# Mutating an antibody Fv against a BrnT family toxin

The target is a BrnT family toxin from Candidatus Roizmanbacteria, possibly one domain of it: MKRLIWDDINREHIKKHGVRVKEVNEAYLNKKLVSLSYLRRIKILGTTNKGRLLAIIISQNYCVVTARDMSRKERTKYYEKFKTD

The starting antibody Fv is: VH: DVQLQESGPSLVKPSQTLSLTCSVTGDLNEFTIQSWIRKFPGNRLEYMGYVLYEGVTGYNPSLKSRISITRDTSKNQYYLDLNSVTTEDTATYYCANEPTGYWGQGTLVTVSA VL: DIVLTQSPATLSVTPGNSVSLSCRASQSIGGGLHWYQQKSHESPRLLIKAASTLVSGIPSRFSGSGSGTDFTLSINSVETEDFGMYFCQQYYGDPLTFGGGTKLEIK

The two are predicted to dock like this:
């Protein structure tokens, strides 16, 4: 699995959502739900090692655009995919 | 660099399924977007749909679930199935790698009795 | 669907002159527009990505501008190899759509 690309711009950008680089990398590596966002970005819904639910937007070149907590709708989609039956 | 080549039949009868293969050379990342586009007589382009490397698909609603796009990542091959074709499906079919903007050379498929 | 309207449908130009091709979107698409060139019997070739970014290897006489709904492809000093079809394509949202094309032909 290729690594996410970090620079000073995207590291600073995620701080305003209270998200750390370590959390994004964890959610990217753990089980995740992948879809397309507008402008052909990749949306990743994933869980940190401590259970925080993140929505991560990346470019197709693995550059992080933004990361934030999942919305209610996103959490619903995530739990539906990974619920225990 | 990415290179793409379409292959499959050039003639299909109405009501049959049109099946095409896109062979890709080059290293694709896990989030690449592979797509199918067709060009009708008269130069109209229609985006048909995509598949992500992981298998997630999205289709043009105009194709009304007649379309299926799949892939075999071990062979670097991507597939288009279009069911229940009519003469209106006669077109040149292209596969494309969206991140690079590279298209295959295209293959003309004629639907005729 | 986001409709892209290209004008003119046909543009006749003498080599050496400059031209501008128009693409108008039915709703704002930000900068989510690509320009393609397709010559006879060839596959489309990406010229401009994201409205204004020249693709590596494309001659600098090509440029793109615009955002929102109105976009322009400009060719400074047209060369004989530039004749063919030009398509805009939006990638803002699904389904992706193309304009009807502009045919650039020799005057």
């Amino acid at each position: 699995m290729k690594r996410l690309i970090w620079d000073d711009i995207n590291r600073e950008h995620i701080k305003k959502h209270g998200v750390r680089v370590k959390e994004v990398n964890e959610a990217y590596l753990n089980k995740k739900l992948v879809s397309l966002s507008y402008l052909r970005r990749i949306k990743i819904l994933g869980t940190t090692n401590k259970g925080r639910l993140l929505a991560i937007i990346i470019s197709q070149n693995y550059c992080v655009v933004t990361a934030r907590d999942m919305s209610r709708k996103e959490r619903t989609k995530y739990y539906e995919k990974f619920k225990t039956d | 660099d990415v290179q793409l080549q379409e292959s499959g039949p050039s003639l299909v009868k109405p009501s049959q399924t049109l099946s095409l293969t896109c062979s890709v050379t080059g290293d694709l990342n896990e989030f690449t977007i592979q797509s199918w586009i067709r060009k009708f007589p008269g130069n109209r382009l229609e985006y048909m749909g995509y598949v992500l490397y992981e298998g997630v698909t999205g289709y043009n609603p105009s194709l009304k679930s007649r379309i299926s796009i799949t892939r075999d990542t071990s062979k670097n091959q991507y597939y288009l199935d279009l069911n229940s074709v009519t003469t209106e499906d006669t077109a040149t079919y292209y596969c494309a790698n969206e991140p690079t903007g590279y298209w295959g050379q295209g293959t003309l498929v004629t639907v005729s009795a | 669907d986001i409709v892209l309207t290209q004008s003119p449908a046909t543009l006749s130009v003498t080599p050496g002159n400059s031209v501008s091709l128009s693409c108008r979107a039915s709703q704002s698409i930000g900068g989510g527009l690509h320009w393609y060139q397709q010559k006879s019997h060839e596959s489309p070739r990406l010229l401009i990505k994201a409205a204004s970014t020249l693709v590596s290897g494309i001659p600098s006489r090509f440029s793109g501008s615009g955002s929102g709904t109105d976009f322009t492809l400009s060719i400074n000093s047209v060369e004989t190899e530039d004749f063919g079809m030009y398509f805009c394509q939006q990638y803002y949202g699904d389904p992706l759509t193309f304009g009807g094309g502009t045919k650039l032909e020799i005057k």

Initially, the heavy chain covers a largely hydrophobic patch around target V34, L36, I42 and Y62. Light CDR-L3 meets target Y38 and L39, while both chains surround R40. Numbering is sequential along each chain, and residues marked neither heavy nor light belong to the target.

All structures and binding outcomes here are computer predictions, not measurements. Each round is compared with the best design so far, the reference.

## Round 1

Heavy V56→T changes a CDR-H2 valine that grazes target V34. The mutant outperforms the starting design in silico and becomes the reference. Threonine hydrogen-bonds to the V34 backbone, probably helping by adding a polar group without adding bulk.

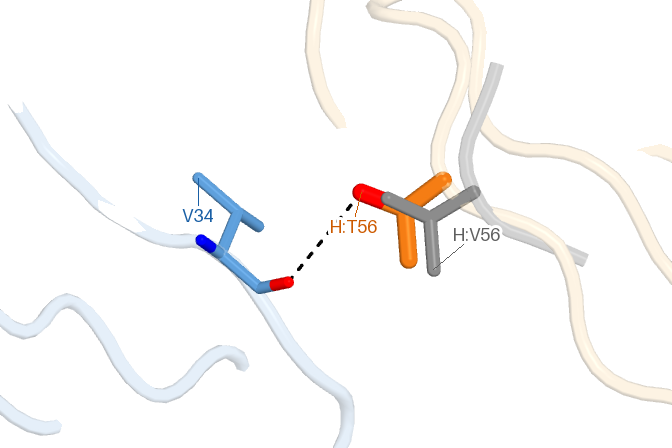
Heavy V56→T beside target V34, with the old side chain gray, the new one orange and target residues blue. Throughout, dashed lines are the polar contacts of just the one model drawn; the description keeps to bonds found in a majority of the models.

## Round 2

Light Y92→V replaces a tyrosine that rests against target Y38 and L39 and shares a backbone hydrogen bond with L39. In silico, it underperforms. Valine keeps only Y38, and the salt bridge from light D94 to R40 disappears, suggesting that the ring helps position CDR-L3.

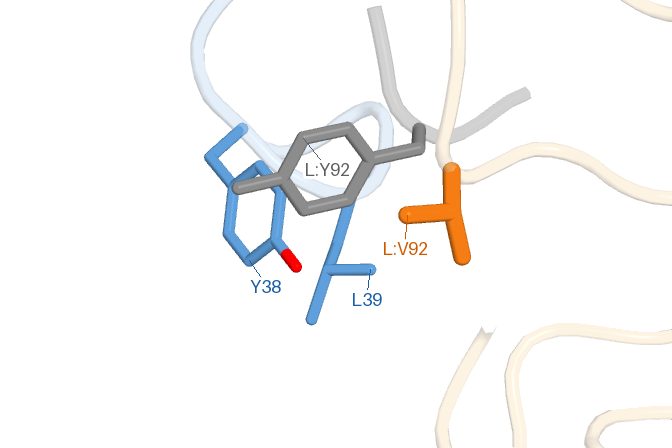
Light Y92→V with target Y38 and L39.

## Round 3

Heavy E30→Y alters a CDR-H1 residue whose backbone hydrogen-bonds to target Y62. This variant outperforms the reference in silico and replaces it. The bond survives and the ring reaches M1, so extra nonpolar contact may explain the gain.

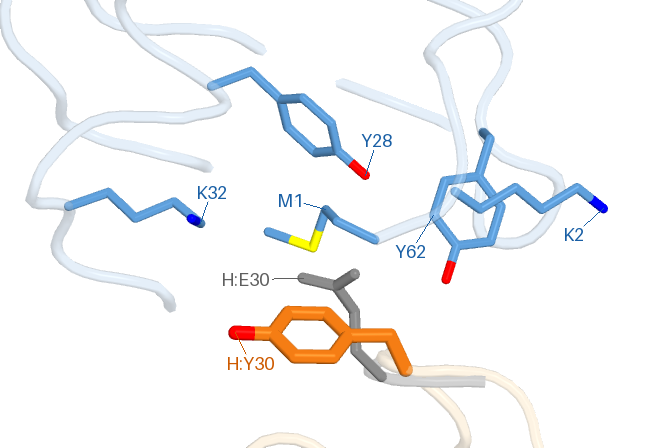
Heavy E30→Y near target M1, K2 and Y62.

## Round 4

The mutations are heavy F31→M + L52→I and light Y91→L + Y92→M. Heavy F31 nestles among target Y28, V34, I42, I44, I58 and Y62, while heavy L52 skims V34 and L36. Both light tyrosines touch L39, with light Y91 also on R40 and light Y92 on Y38.

Together they underperform in silico. The pose shifts: heavy I52 lies along V34 to L36, but heavy M31 finds no stable partner, light L91 keeps only R40 and light M92 only L39. Lost aromatic packing may contribute, though no single cause is isolated.

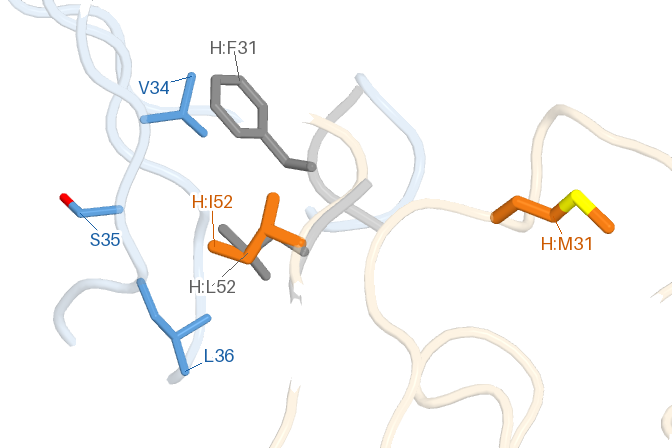
Heavy F31→M + L52→I near target V34, S35 and L36, with the old binder overlaid on the new pose.

## Round 5

Next come heavy T56→I + E98→D and light D94→E + L96→V. Heavy T56 now only brushes target V34, both acids form salt bridges with R40, and light L96 leans on R40. The set underperforms sharply in silico. All these contacts persist, so they do not explain the drop.

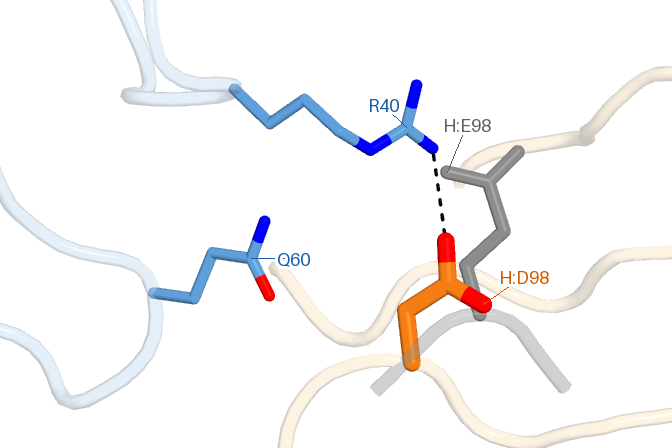
Heavy E98→D with target R40 and Q60.

## Round 6

This round combines heavy Y30→A + L52→Y with light Y91→F + D94→F. Heavy Y30 touches target M1 and Y62, heavy L52 grazes V34 and L36, light Y91 meets L39 and R40, and light D94 pairs with R40.

The result underperforms badly in silico. Heavy Y52 gains a bond to the L36 backbone and light F91 keeps its partners. However, heavy A30 loses M1, light F94 cannot form the salt bridge, and light Y92 loses its backbone bond to L39. These losses plausibly outweigh the gain.

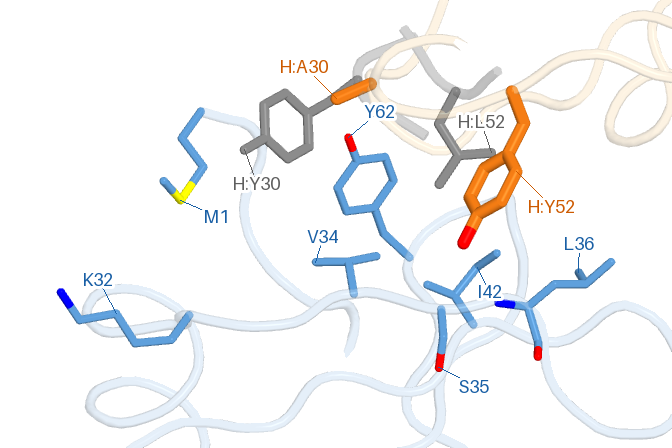
Heavy L52→Y + Y30→A near target M1, S35, L36 and Y62.

## Round 7

Heavy F31→V shrinks the ring sitting in the hydrophobic patch around target I42. The variant ties in silico, and the reference stays. In a shifted pose, the backbones of heavy V31 and L28 bond to K2, and heavy T32 bonds to the Q60 backbone. These polar contacts may offset the lost packing.

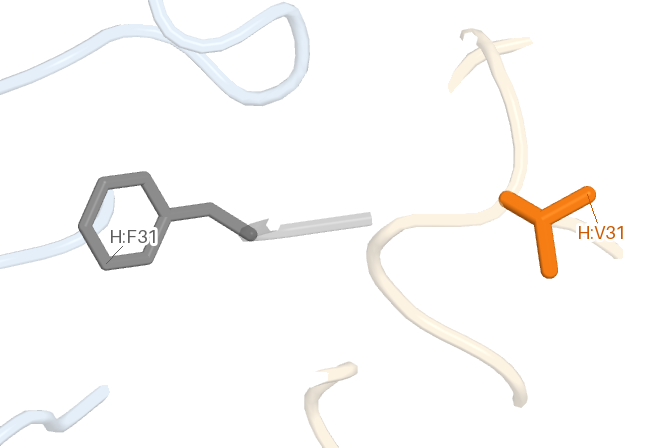
Heavy F31→V, with the old binder overlaid on the new pose and no target residue near enough to draw.

## Round 8

Light Y91→H swaps the ring lying against target L39 and R40. The mutant underperforms in silico. Histidine retains R40 alone, perhaps because a smaller, more polar ring covers leucine poorly.

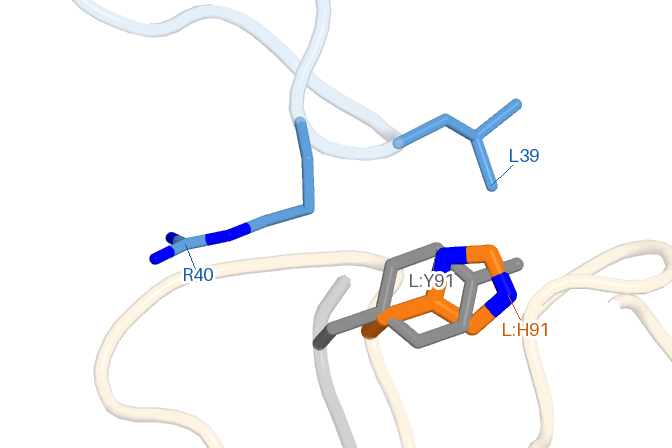
Light Y91→H with target L39 and R40.

## Round 9

Light G32→Y adds a side chain where CDR-L1 just reaches target L39. In silico, it underperforms by a wide margin. The ring does pack against L39, but light Y92 loses its backbone bond there and heavy Y30 loses M1. The added bulk probably displaces existing contacts.

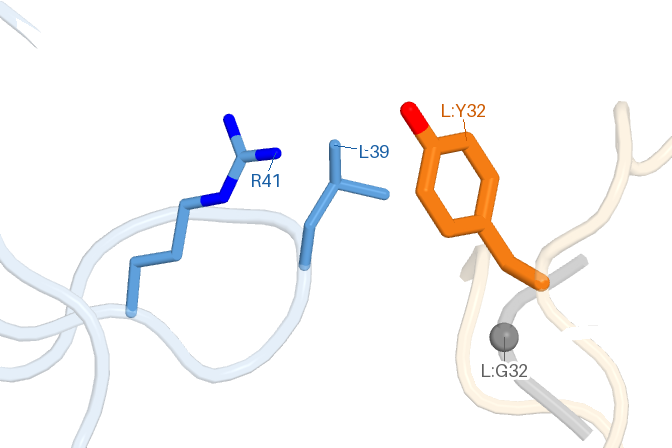
Light G32→Y near target L39 and R41.

## Round 10

Light D94→Y replaces an acid paired with target R40. This mutation underperforms severely in silico. Tyrosine makes no lasting contact, which suggests that the salt bridge matters in this pose. Charge may not be everything, since the round 5 set kept an acid here and also fell.

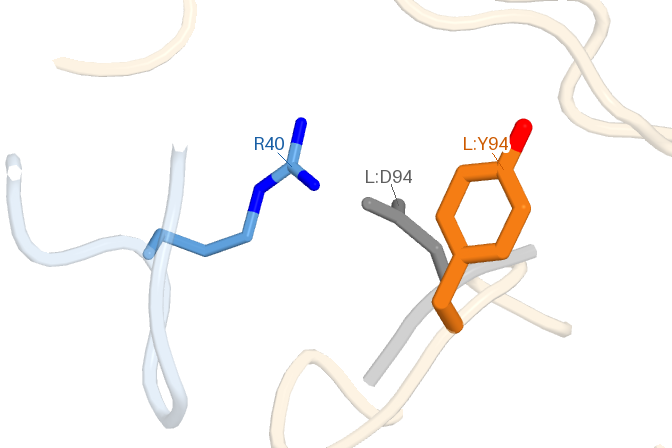
Light D94→Y beside target R40.

## Round 11

Here the mutations are heavy Y50→P + E98→D and light Y91→R + Y92→E. Heavy Y50 contacts target L36 and R40, heavy E98 pairs with R40, and the light tyrosines span Y38 to R40. The combination greatly underperforms in silico, and no reliable pose emerges. Proline may distort its strand, and the new arginine may repel R40.

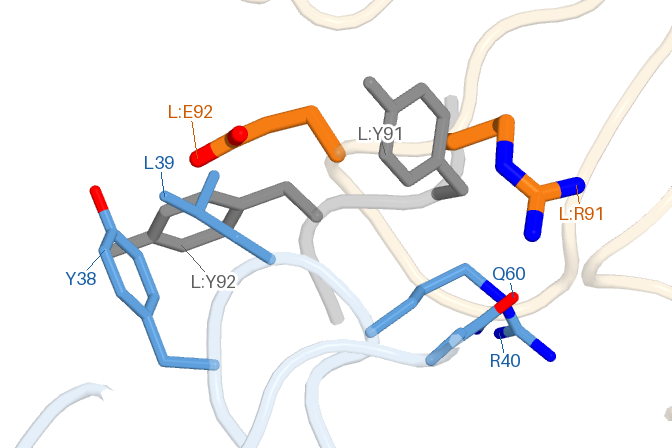
Light Y91→R + Y92→E near target Y38, L39 and R40.

## Round 12

Heavy Y50→D puts an acid in place of the ring touching target L36 and R40. It underperforms drastically in silico, leaving the pose uncertain. Despite the nearby arginine, burying a charge beside L36 may be costly.

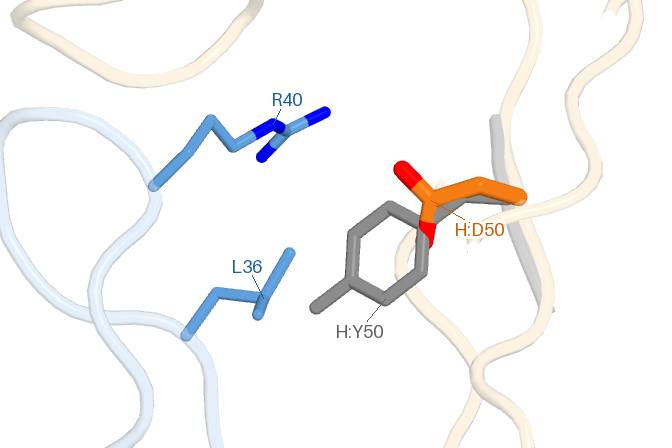
Heavy Y50→D overlaid on the earlier pose, with target L36 and R40.

## Round 13

Heavy N29→I + F31→V + E54→V accompany light Y92→V. Heavy N29 touches target Y62, heavy F31 fills the hydrophobic patch, heavy E54 meets V34, and light Y92 holds Y38 and L39.

The set outperforms in silico, and all four mutations carry forward. Heavy V31 contacts I42, Q60 and Y62, with a backbone bond to Q60, and heavy L28 bonds to K2. Heavy I29 grazes K2 and Y62, heavy V54 meets V34, and light V92 keeps Y38. Neither heavy V31 nor light V92 helped alone, so the gain probably comes from the other mutations or the combination.

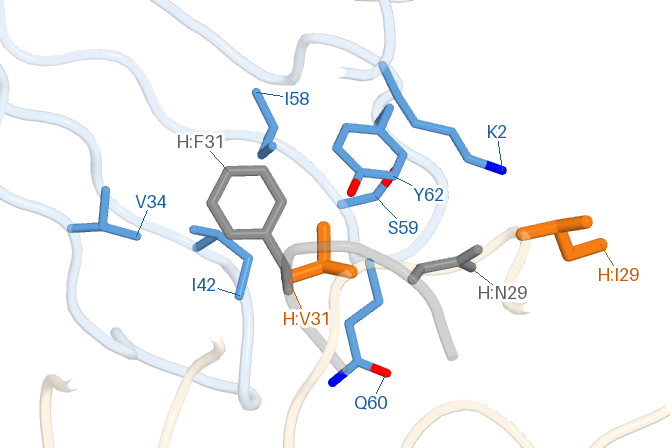
Heavy F31→V + N29→I near target K2, I42, Q60 and Y62.

## Round 14

Heavy I29→F + Y50→T changes one residue skimming target K2 and Y62 and another resting on L36. In silico, the pair outperforms the reference and takes its place. Heavy F29 reaches I5 and N61, while heavy T50 keeps L36 and hydrogen-bonds to R40. Heavy V31 and T32 also engage K2. Either mutation could be responsible: the ring covers new surface, and threonine offers a hydroxyl without aspartate's charge.

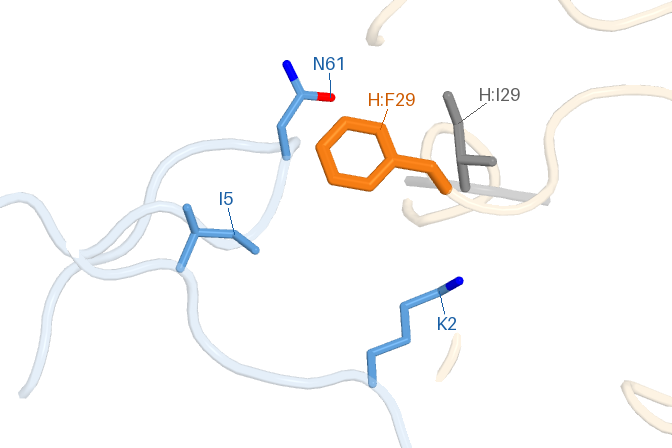
Heavy I29→F with target K2, I5 and N61.

## Round 15

This variant carries heavy F29→Y + E98→I and light V92→L + L96→Y. Heavy F29 touches target I5 and N61, heavy E98 bonds to R40 and Q60, light V92 brushes Y38 and L39, and light L96 flanks R40. It underperforms markedly in silico, with no dependable pose. Removing the acid while crowding R40 is one plausible cause.

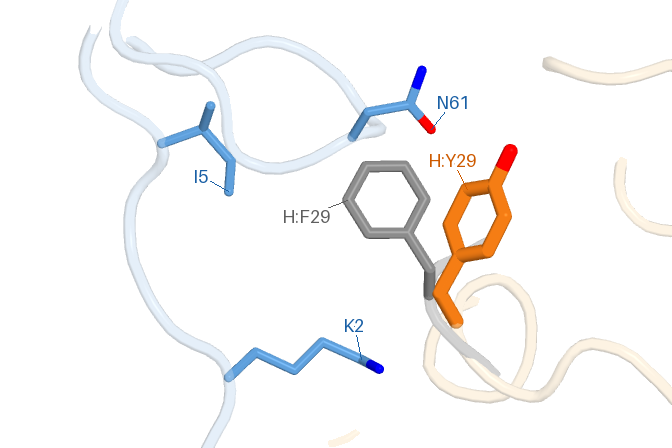
Heavy F29→Y overlaid on the earlier pose, with target K2, I5 and N61.

## Round 16

Heavy Y53→E + light L96→Y replaces residues lying against target K2 and R40, respectively. The pair underperforms steeply in silico and cannot be placed with confidence. Light Y96 appeared in round 15 too, which casts suspicion on its bulk without isolating it.

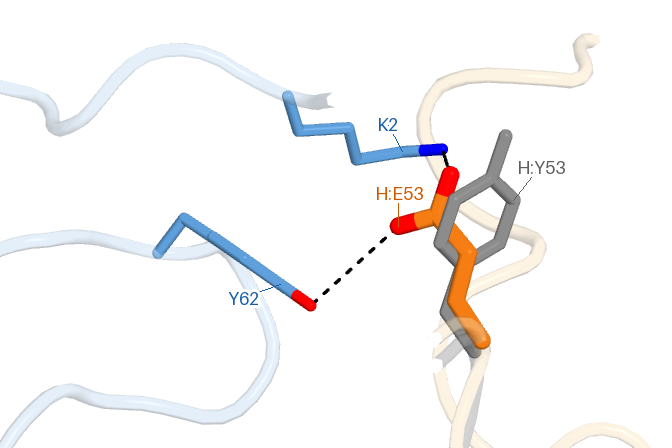
Heavy Y53→E near target K2 and Y62.

## Round 17

Heavy Y30→L + I33→V + S35→H join light D94→K. Heavy Y30 grazes target N61, heavy I33 contacts I42 and Q60, and heavy S35 and light D94 now only skim R40. In silico, the variant underperforms substantially, and its pose is unresolved. Lysine may repel R40, and histidine may crowd it.

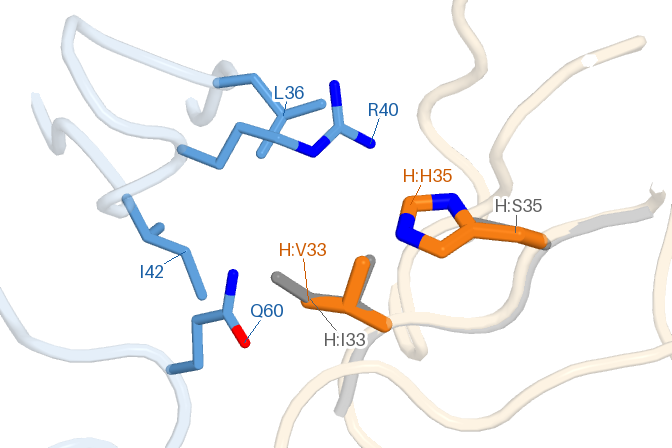
Heavy I33→V + S35→H overlaid on the earlier pose, with target R40, I42 and Q60.

## Round 18

Heavy L28→Q changes a residue whose backbone bonds to target K2. The mutant underperforms considerably in silico. Glutamine hardly reaches K2, heavy V31 and T32 lose K2, and heavy F29 leaves I5. Leucine may therefore support the shape of CDR-H1.

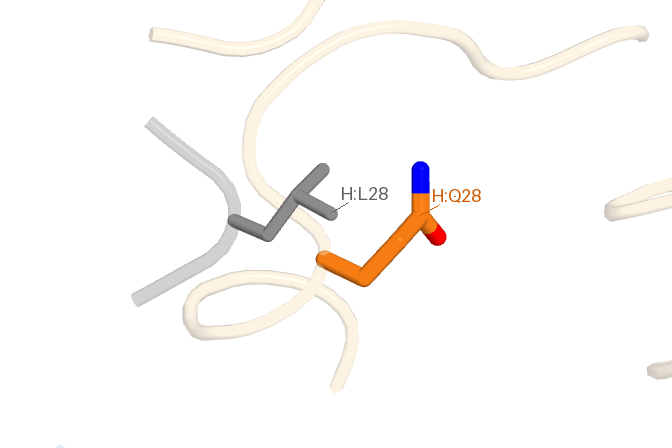
Heavy L28→Q, with no target residue near enough to draw.

## What the predictions favor

The best design comes from round 14. It far outperforms the start in silico, with a confidently modelled interface, and carries heavy N29→F + E30→Y + F31→V + Y50→T + E54→V + V56→T and light Y92→V.

Its sequence is: VH: DVQLQESGPSLVKPSQTLSLTCSVTGDLFYVTIQSWIRKFPGNRLEYMGTVLYVGTTGYNPSLKSRISITRDTSKNQYYLDLNSVTTEDTATYYCANEPTGYWGQGTLVTVSA VL: DIVLTQSPATLSVTPGNSVSLSCRASQSIGGGLHWYQQKSHESPRLLIKAASTLVSGIPSRFSGSGSGTDFTLSINSVETEDFGMYFCQQYVGDPLTFGGGTKLEIK

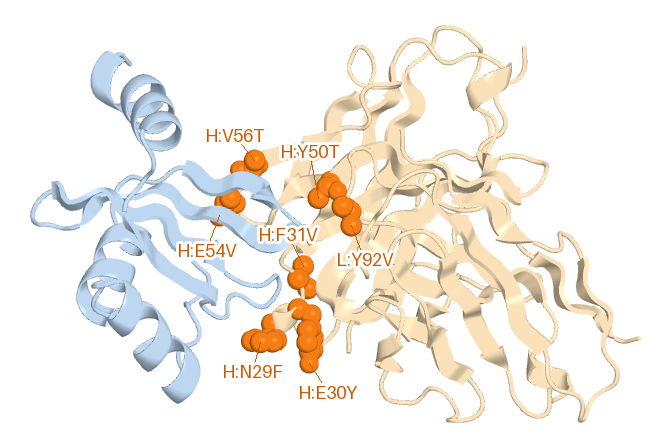
The final complex, with the target pale blue, the binder pale orange and mutated side chains as orange spheres.

Around target R40, the predictions favor an acid at heavy 98, a small hydroxyl at heavy 50 and leucine at light 96. Light D94 is worth keeping, although its contact ends up marginal. Light Y91 covers L39.

Along target V34 to L36, they favor aliphatic packing from heavy L52 and V54, with heavy T56 bonding to the backbone. Toward K2, I5 and Q60 to Y62, they favor leucine at heavy 28, rings at heavy 29 and 53, and hydrogen bonds from CDR-H1, with heavy I33 against I42. Several of these preferences rest only on modelled contacts or combined mutations.

The substitutions to avoid are aspartate at heavy 50, glutamine at heavy 28, histidine at light 91 and tyrosine at light 32 or 94. Added bulk or positive charge beside R40 also looks unfavorable, though that evidence comes largely from combinations.